# Fitting a nanobody to a fungal chromo domain

How can one binder satisfy a surface where aromatic rings lie beside charged side chains? The rings invite nonpolar cover, while the charges need partners or water. A chromo domain-containing protein from Agaricomycetes poses this problem for a nanobody. All structures and binding changes here are computed, not measured in the lab.

Target sequence: MRPPPDLFNGEEEYKVEVIVGHKTTQGGIRYQIKWKGYSSAENTWEPESALIPNAKEILQQYKKAKKLQ

Starting nanobody: DVQLVESGGGLVQPGGSLRLSCAASGDTSNIRKMGWYRQAPGKQRELVATIDNFGETWYADSVKGRFTISRDNAKNTVYLQMNSLRPEDTAVYYCNAQVLGEGAIMEKYWGQGTLVTVSS

Predicted complex (target, then binder):
């Protein structure tokens, strides 16, 4: 059983709020994710596969804005 | 599930040092970031330091230059070296792991906490 997402929030899940950057790694391109309800210190770097399908529109809008394929 | 076990807390005089350890076990393959939070009596829990799986770190302003987070990937263990301790560092320190779940869901796991008391 997973612990709750945050003791004072009581919520069990943290959804993508916004993509704030990207970088290329040996494992491919990674997107820096700001998670809803948490500070920027808690951002993580995620591959595209981690964002599809639940954050697909956010990802496609980011890629269009940054002219990525 | 991920289990986190902290150790290293105790009583120390101002100006002293402690090193906290947090060992992660269980389903650790999707851990993206680990870190330390602290909570003093009557205060909200605050983020102290983080380290991600690329080695990038972040520190709260109140601890910069005094605390250092590091990671031993072979042991799935993170450390918090706390130097030049002050009474205001007194708190329960909680280890935290951010784990990517299915569907672009970030999950957090917590240890039980280890008490650090800085007092003469």
């Amino acid at each position: 059983m997973r612990p709750p997402p945050d003791l004072f929030n009581g919520e069990e899940e943290y959804k993508v709020e916004v993509i704030v950057g990207h970088k290329t790694t040996q494992g491919g391109i990674r997107y820096q994710i700001k998670w809803k309800g948490y500070s920027s210190a808690e951002n993580t770097w995620e591959p595209e596969s981690a964002l599809i399908p639940n954050a697909k529109e956010i990802l496609q809008q980011y890629k269009k804005a940054k002219k990525l394929q | 599930d991920v289990q986190l076990v902290e150790s290293g807390g105790g009583l120390v005089q101002p100006g002293g040092s402690l090193r906290l350890s947090c060992a992660a076990s269980g389903d650790t393959s999707n851990i993206r970031k680990m870190g330390w939070y602290r909570q003093a009596p009557g205060k909200q829990r605050e983020l102290v330091a983080t380290i991600d799986n690329f080695g990038e770190t972040w520190y709260a302003d109140s601890v910069k230059g005094r605390f250092t987070i590091s990671r031993d990937n072979a042991k799935n263990t993170v450390y918090l070296q706390m130097n030049s301790l002050r009474p205001e560092d007194t708190a329960v320190y909680y280890c935290n792991a951010q784990v990517l779940g299915e569907g672009a869901i970030m999950e957090k796991y917590w240890g039980q906490g280890t008490l650090v008391t800085v007092s003469s």

Numbering runs sequentially along each chain, not by an antibody scheme. Each variant is built from and compared with the template, the best design so far.

## F54L

Might the F54L variant be expected to bind the target more poorly?

Prediction: Yes, poorer binding is expected. In CDR2, Phe54 rests against the target's Thr25, Arg30 and Trp45. With leucine, no reliable pose emerges, perhaps because this patch needs a broad ring.

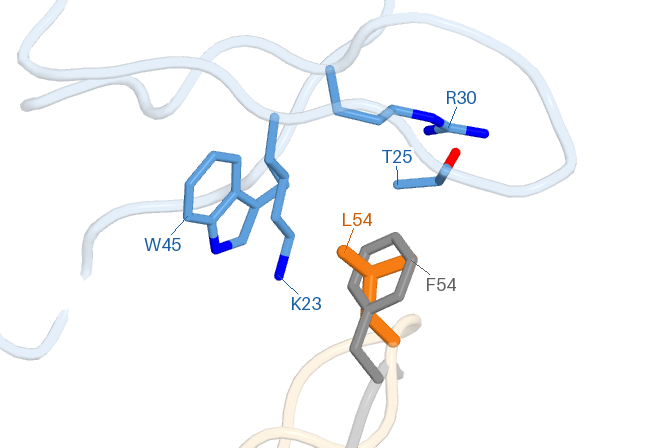
F54L near target Lys23, Thr25, Arg30 and Trp45, with the old side chain gray, the new one orange and target residues blue. Each close-up shows one of several predicted models, with close polar atoms joined by dashes; the text goes by what most predictions agree on, which may be fewer bonds.

## E56M+K108H

For binding, is E56M+K108H an improvement or a regression?

Prediction: A large regression. Glu56 in CDR2 pairs with target Lys23 and hydrogen-bonds to Trp45, while Lys108 in CDR3 lies against target Tyr38 and pairs with Glu42. The variant cannot be placed reliably. Removing both charges is a plausible cause, though their effects cannot be separated.

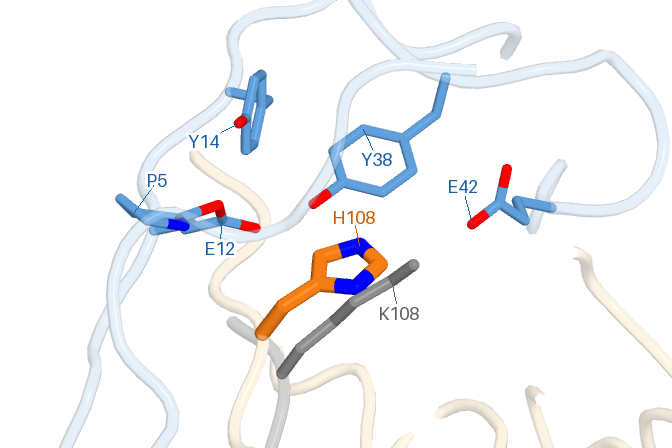
K108H near target Tyr14, Tyr38 and Glu42.

## F54I

Does F54I make the nanobody less effective at binding?

Prediction: Yes, far less effective. The ring that meets target Thr25, Arg30 and Trp45 is again removed, leaving the pose uncertain. Isoleucine branches near the backbone and may imitate phenylalanine even less well than leucine.

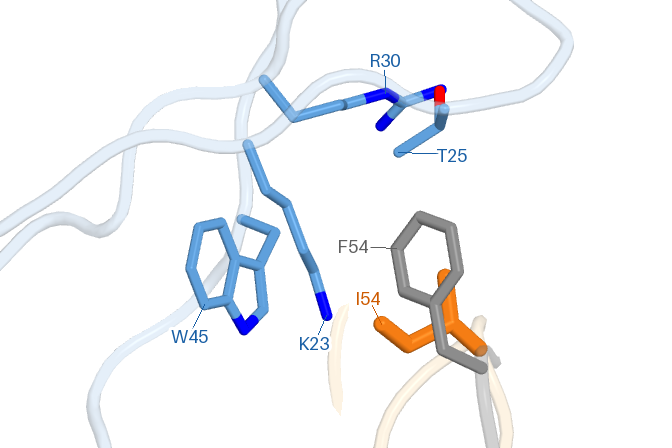
F54I near target Thr25, Arg30 and Trp45.

## R32H

How would R32H change the interaction with the target?

Prediction: It would weaken it greatly. Arg32 in CDR1 contacts target Thr44 and forms a salt bridge with Glu46. Histidine, shorter and mostly neutral, probably cannot sustain that pairing, and no dependable complex results.

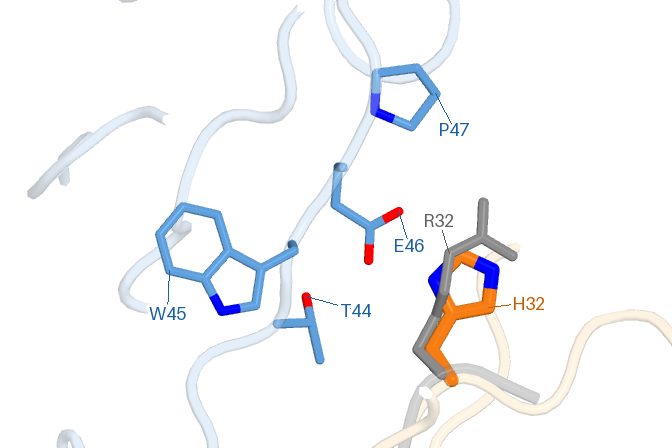
R32H near target Thr44, Trp45 and Glu46.

## T50R+A104D

Should T50R+A104D bind worse than the template?

Prediction: Yes, much worse. Thr50 in CDR2 grazes target Ala41, and Ala104 in CDR3 skims a largely nonpolar target patch including Val16, Trp35 and Leu51. The new pose is unresolved. Either larger, charged residue might be hard to accommodate.

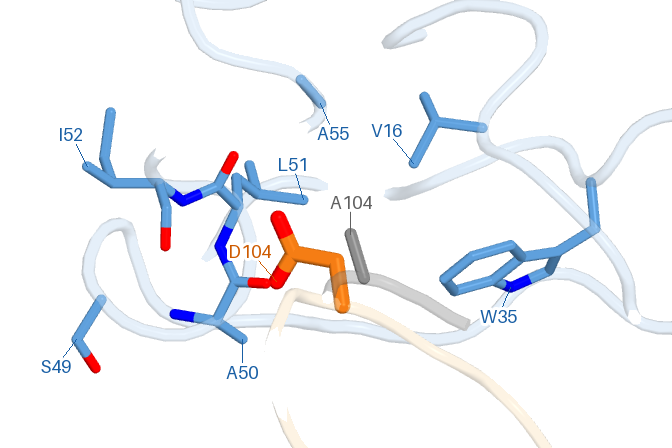
A104D laid onto the template's pose, near target Val16, Trp35, Ala50 and Leu51.

## E56W+W58I

In which direction does E56W+W58I shift affinity?

Prediction: Sharply downward. CDR2 gives up Glu56, partner to target Lys23 and Trp45, along with the Trp58 ring that covers target Ala41. With no trustworthy pose and both changed together, either loss could be responsible.

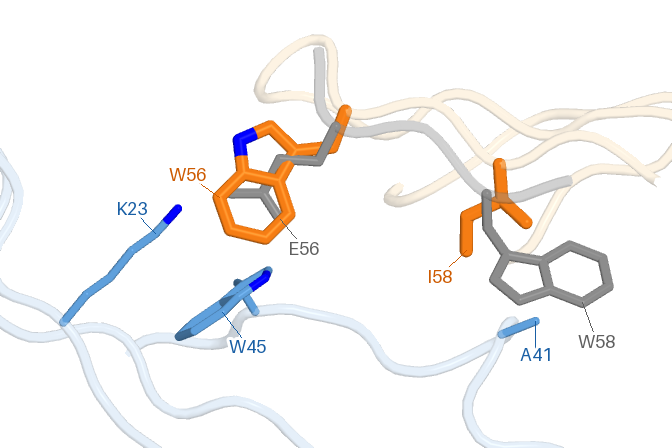
E56W+W58I near target Lys23, Ala41 and Trp45.

## D52Q

Might D52Q be expected to bind more poorly?

Prediction: Yes, far more poorly. Asp52 in CDR2 only brushes target Trp45, yet glutamine leaves the binding mode undefined. The contacts do not explain so large an effect. The starting design remains the template.

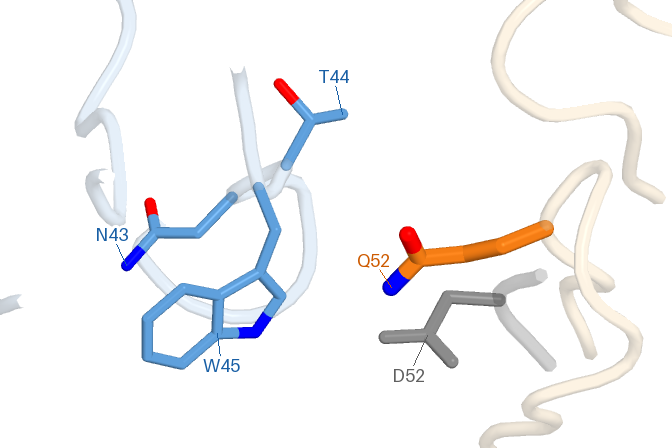
D52Q near target Asn43, Thr44 and Trp45.

## E102P

Is E102P an improvement or a regression in binding?

Prediction: An improvement. Neither residue at this CDR3 position keeps a lasting target contact, so any explanation is indirect. Proline may stiffen the loop, or losing a negative charge may suit this acidic site. E102P is carried forward.

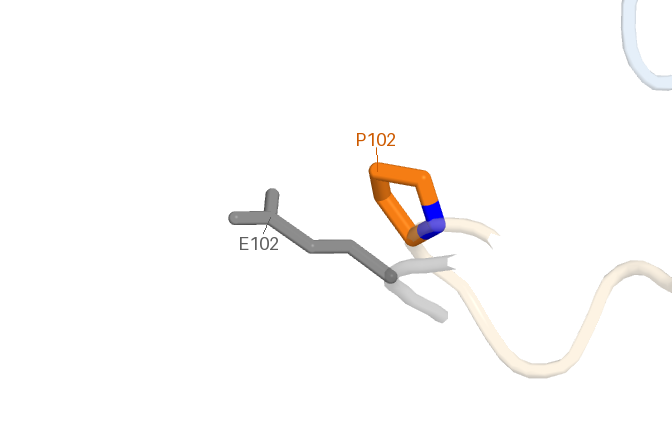
E102P, with no target residue close enough to draw.

## F54L with Pro102 in place

Does F54L make this template less effective at binding?

Prediction: Yes, less effective. Here Phe54 touches target Arg30 and Trp45, whereas Leu54 reaches only Trp45. This supports the idea that the flat ring spans a patch that aliphatic replacements cannot.

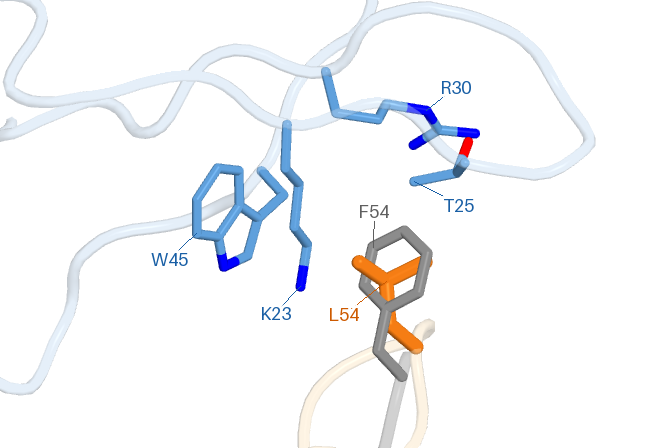
F54L near target Lys23, Thr25, Arg30 and Trp45.

## R32S

How would R32S change the interaction?

Prediction: It would weaken it. Ser32 still meets target Thr44 but offers Glu46 a hydrogen bond instead of a salt bridge. Binder Phe54 gains target Lys23, and binder Ile105 trades target Tyr14 for Lys15. As with histidine, the missing long, positive side chain seems to matter.

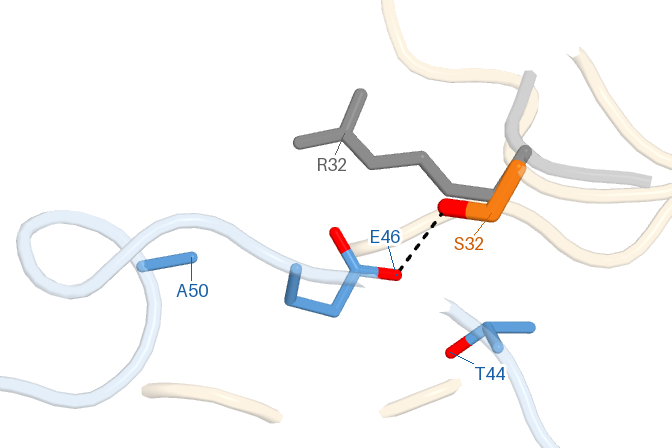
R32S near target Thr44, Glu46 and Ala50.

## G101R

Should the G101R variant bind worse than the template?

Prediction: No, it should bind better. Gly101 in CDR3 has no stable partner, whereas arginine lies against target Glu13 and forms a salt bridge, a plausible source of the gain. Binder Tyr109 also reaches target Gly10, while binder Ile105 leaves target Tyr14. G101R joins the template.

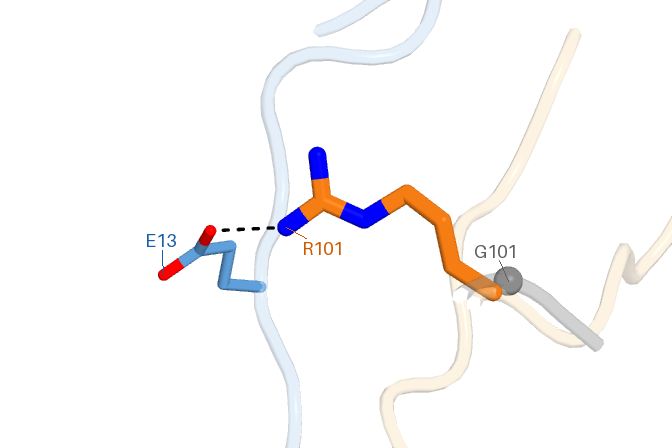
G101R beside target Glu13.

## Q98M+R101L

Which way does Q98M+R101L move affinity?

Prediction: Upward; affinity likely rises. In CDR3, Met98 keeps glutamine's contacts with target Tyr38 and Glu42 but drops its hydrogen bond to the Glu42 backbone. Leu101 abandons target Glu13, as does binder Ile105, and binder Tyr109 leaves target Gly10.

These losses do not explain the gain. Methionine may suit the aromatic neighborhood, but neither substitution is tested alone. Both are kept.

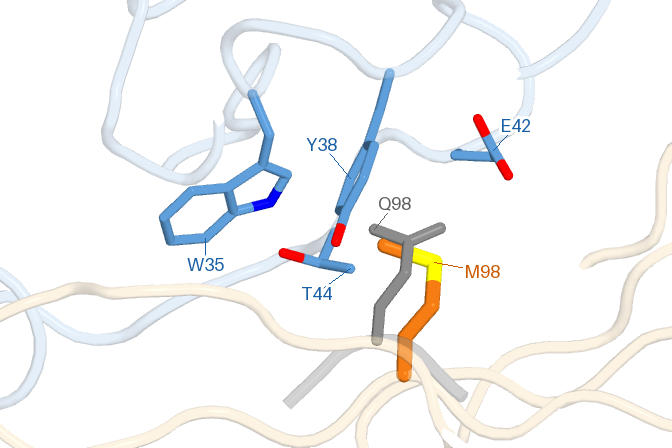
Q98M near target Trp35, Tyr38, Glu42 and Thr44.

## T50L+A104S

Might T50L+A104S bind the target more poorly?

Prediction: No; it should bind better. Leu50 settles against target Glu42, and Ser104 adds a hydrogen bond to the backbone of target Ala50. Binder Leu47 and Lys33 stop packing against Glu42, with Lys33 gaining target Thr44.

Both positions may accept these neutral residues more readily than the earlier charged pair, although their separate contributions are unknown. Both substitutions enter the template.

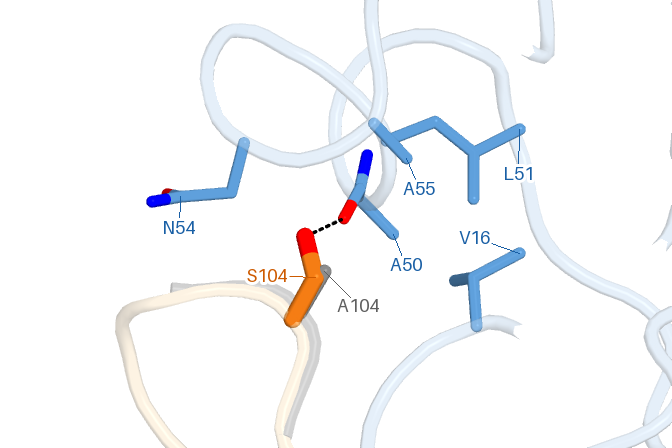
A104S near target Val16, Ala50, Leu51 and Asn54.

## K33Y+S104I

Does K33Y+S104I improve binding or set it back?

Prediction: It sets it back severely. Lys33 in CDR1 hydrogen-bonds to the target backbone at Ala41 and Asn43, as binder Ser104 does at Ala50. The variant finds no convincing pose. Isoleucine cannot make serine's bond, and either bulky replacement might crowd the interface.

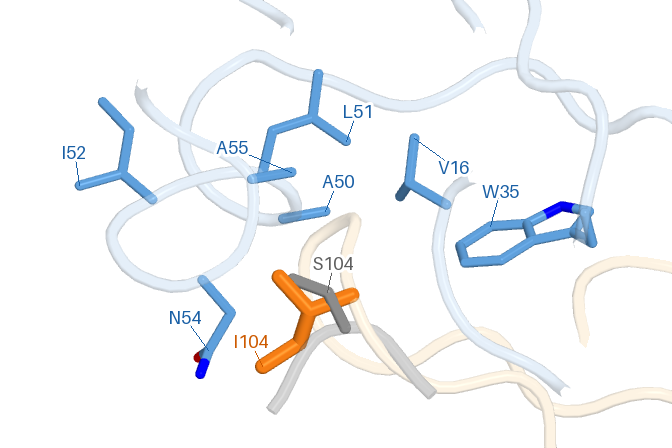
S104I laid onto the template's pose, near target Val16, Trp35, Ala50 and Leu51.

## L100I

Does L100I render the binder less effective?

Prediction: Yes, much less effective. Leu100 in CDR3 nestles against target Trp35 and Ala50. Isoleucine keeps Trp35 but exchanges Ala50 for Glu46, and the pose shifts. Binder Met98 loses its packing with target Tyr38, binder Met106 loses its backbone hydrogen bond to that residue, and binder Arg32 approaches the like-charged target Arg30. Moving a methyl branch apparently disturbs the wider fit.

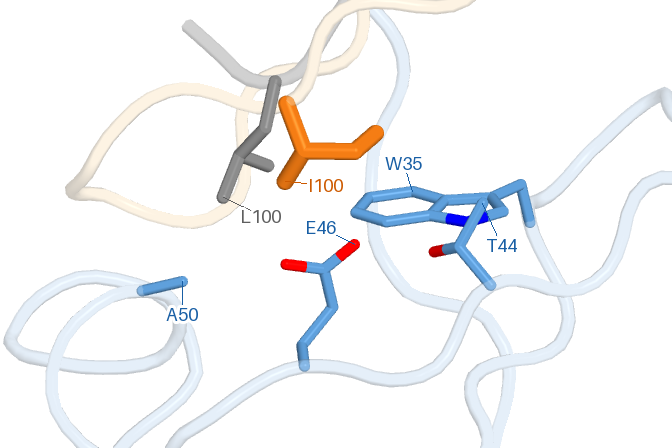
L100I near target Trp35, Thr44, Glu46 and Ala50, with the old binder laid onto the new pose.

## L100F+E107D

How would L100F+E107D affect the interaction?

Prediction: It would weaken it. Phe100 retains target Trp35 and Ala50 and adds Glu46. Also in CDR3, Glu107 lightly touches target Tyr14 and Tyr38, while the shorter aspartate brushes only Tyr38. Like isoleucine, the ring may press unhelpfully on Glu46, but E107D could also be responsible.

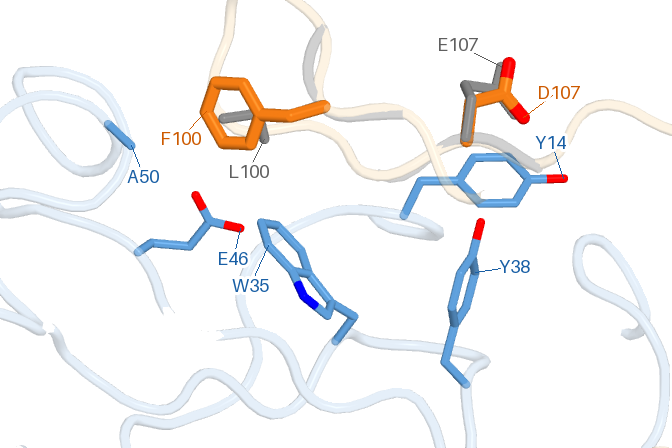
L100F+E107D near target Tyr14, Trp35, Tyr38, Glu46 and Ala50.

## K33Q

Should K33Q bind worse than the template?

Prediction: No, about the same. Gln33 keeps target Thr44 but loses the hydrogen bonds to the backbone of Ala41 and Asn43. Binder Phe54 gains target Thr25, while binder Arg32 leaves Thr44. Lysine's bonds appear dispensable or compensated for. The template keeps Lys33.

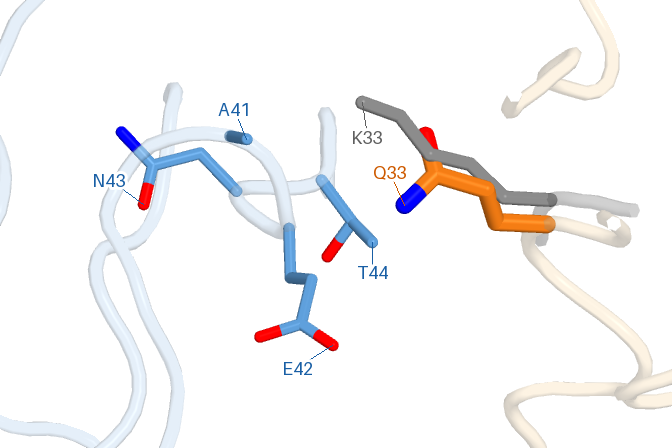
K33Q near target Ala41, Glu42, Asn43 and Thr44.

## K33P+G103A

In which direction does K33P+G103A shift affinity?

Prediction: Downward; affinity likely drops. Pro33 keeps target Thr44 and loses the same bonds as glutamine, while Ala103 in CDR3 grazes target Asn54 as glycine does. Binder Arg32 leaves Thr44, and binder Glu56 loses its hydrogen bond to target Trp45. Since glutamine is tolerated, the cost may instead lie in proline's rigidity or the loss of a flexible glycine.

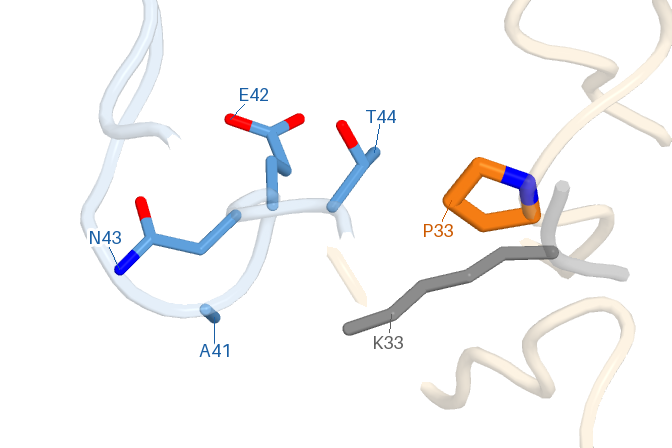
K33P near target Ala41, Glu42, Asn43 and Thr44.

## The resulting design

The best design carries T50L+Q98M+G101L+E102P+A104S relative to the start. It is predicted to bind far better, with a confidently modelled interface.

Final sequence: DVQLVESGGGLVQPGGSLRLSCAASGDTSNIRKMGWYRQAPGKQRELVALIDNFGETWYADSVKGRFTISRDNAKNTVYLQMNSLRPEDTAVYYCNAMVLLPGSIMEKYWGQGTLVTVSS

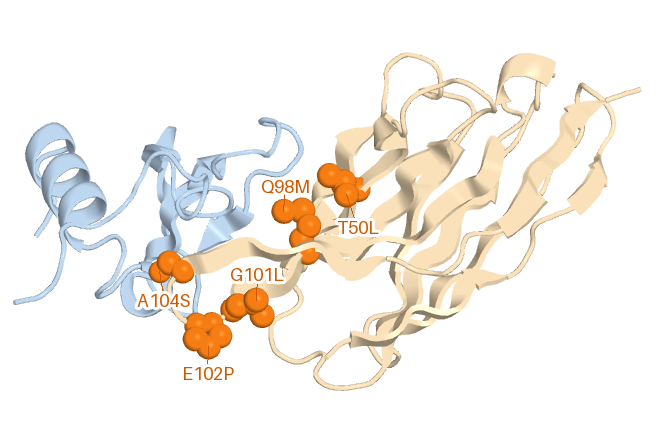
The final complex, with the target pale blue, the binder pale orange and side chains that differ from the start as orange spheres.

## What this target wants

The predictions favor closely fitted nonpolar side chains on the target's aromatic residues: binder Leu100 on Trp35, Phe54 on Trp45, and Met98 and Met106 on Tyr38. Met106 also pairs its backbone with that of target Tyr14.

Around these, they favor complementary charges, with binder Arg32, Glu56 and Lys108 facing target Glu46, Lys23 and Glu42, respectively. The evidence is clearest for Arg32, which is varied alone. Leucine at binder position 50 and a small hydrogen-bond donor at 104 are favored together, as is proline at 102. Position 33 accepts lysine or glutamine, and 101 needs no salt bridge when Met98 is present.

The predictions argue against removing the three charge pairs, replacing Phe54 with leucine or isoleucine, and placing isoleucine at 100 or glutamine at 52. Paired substitutions also caution against charge at 50 and 104, and bulk at 33 and 104. Even positions with only glancing contact may leave little room for change.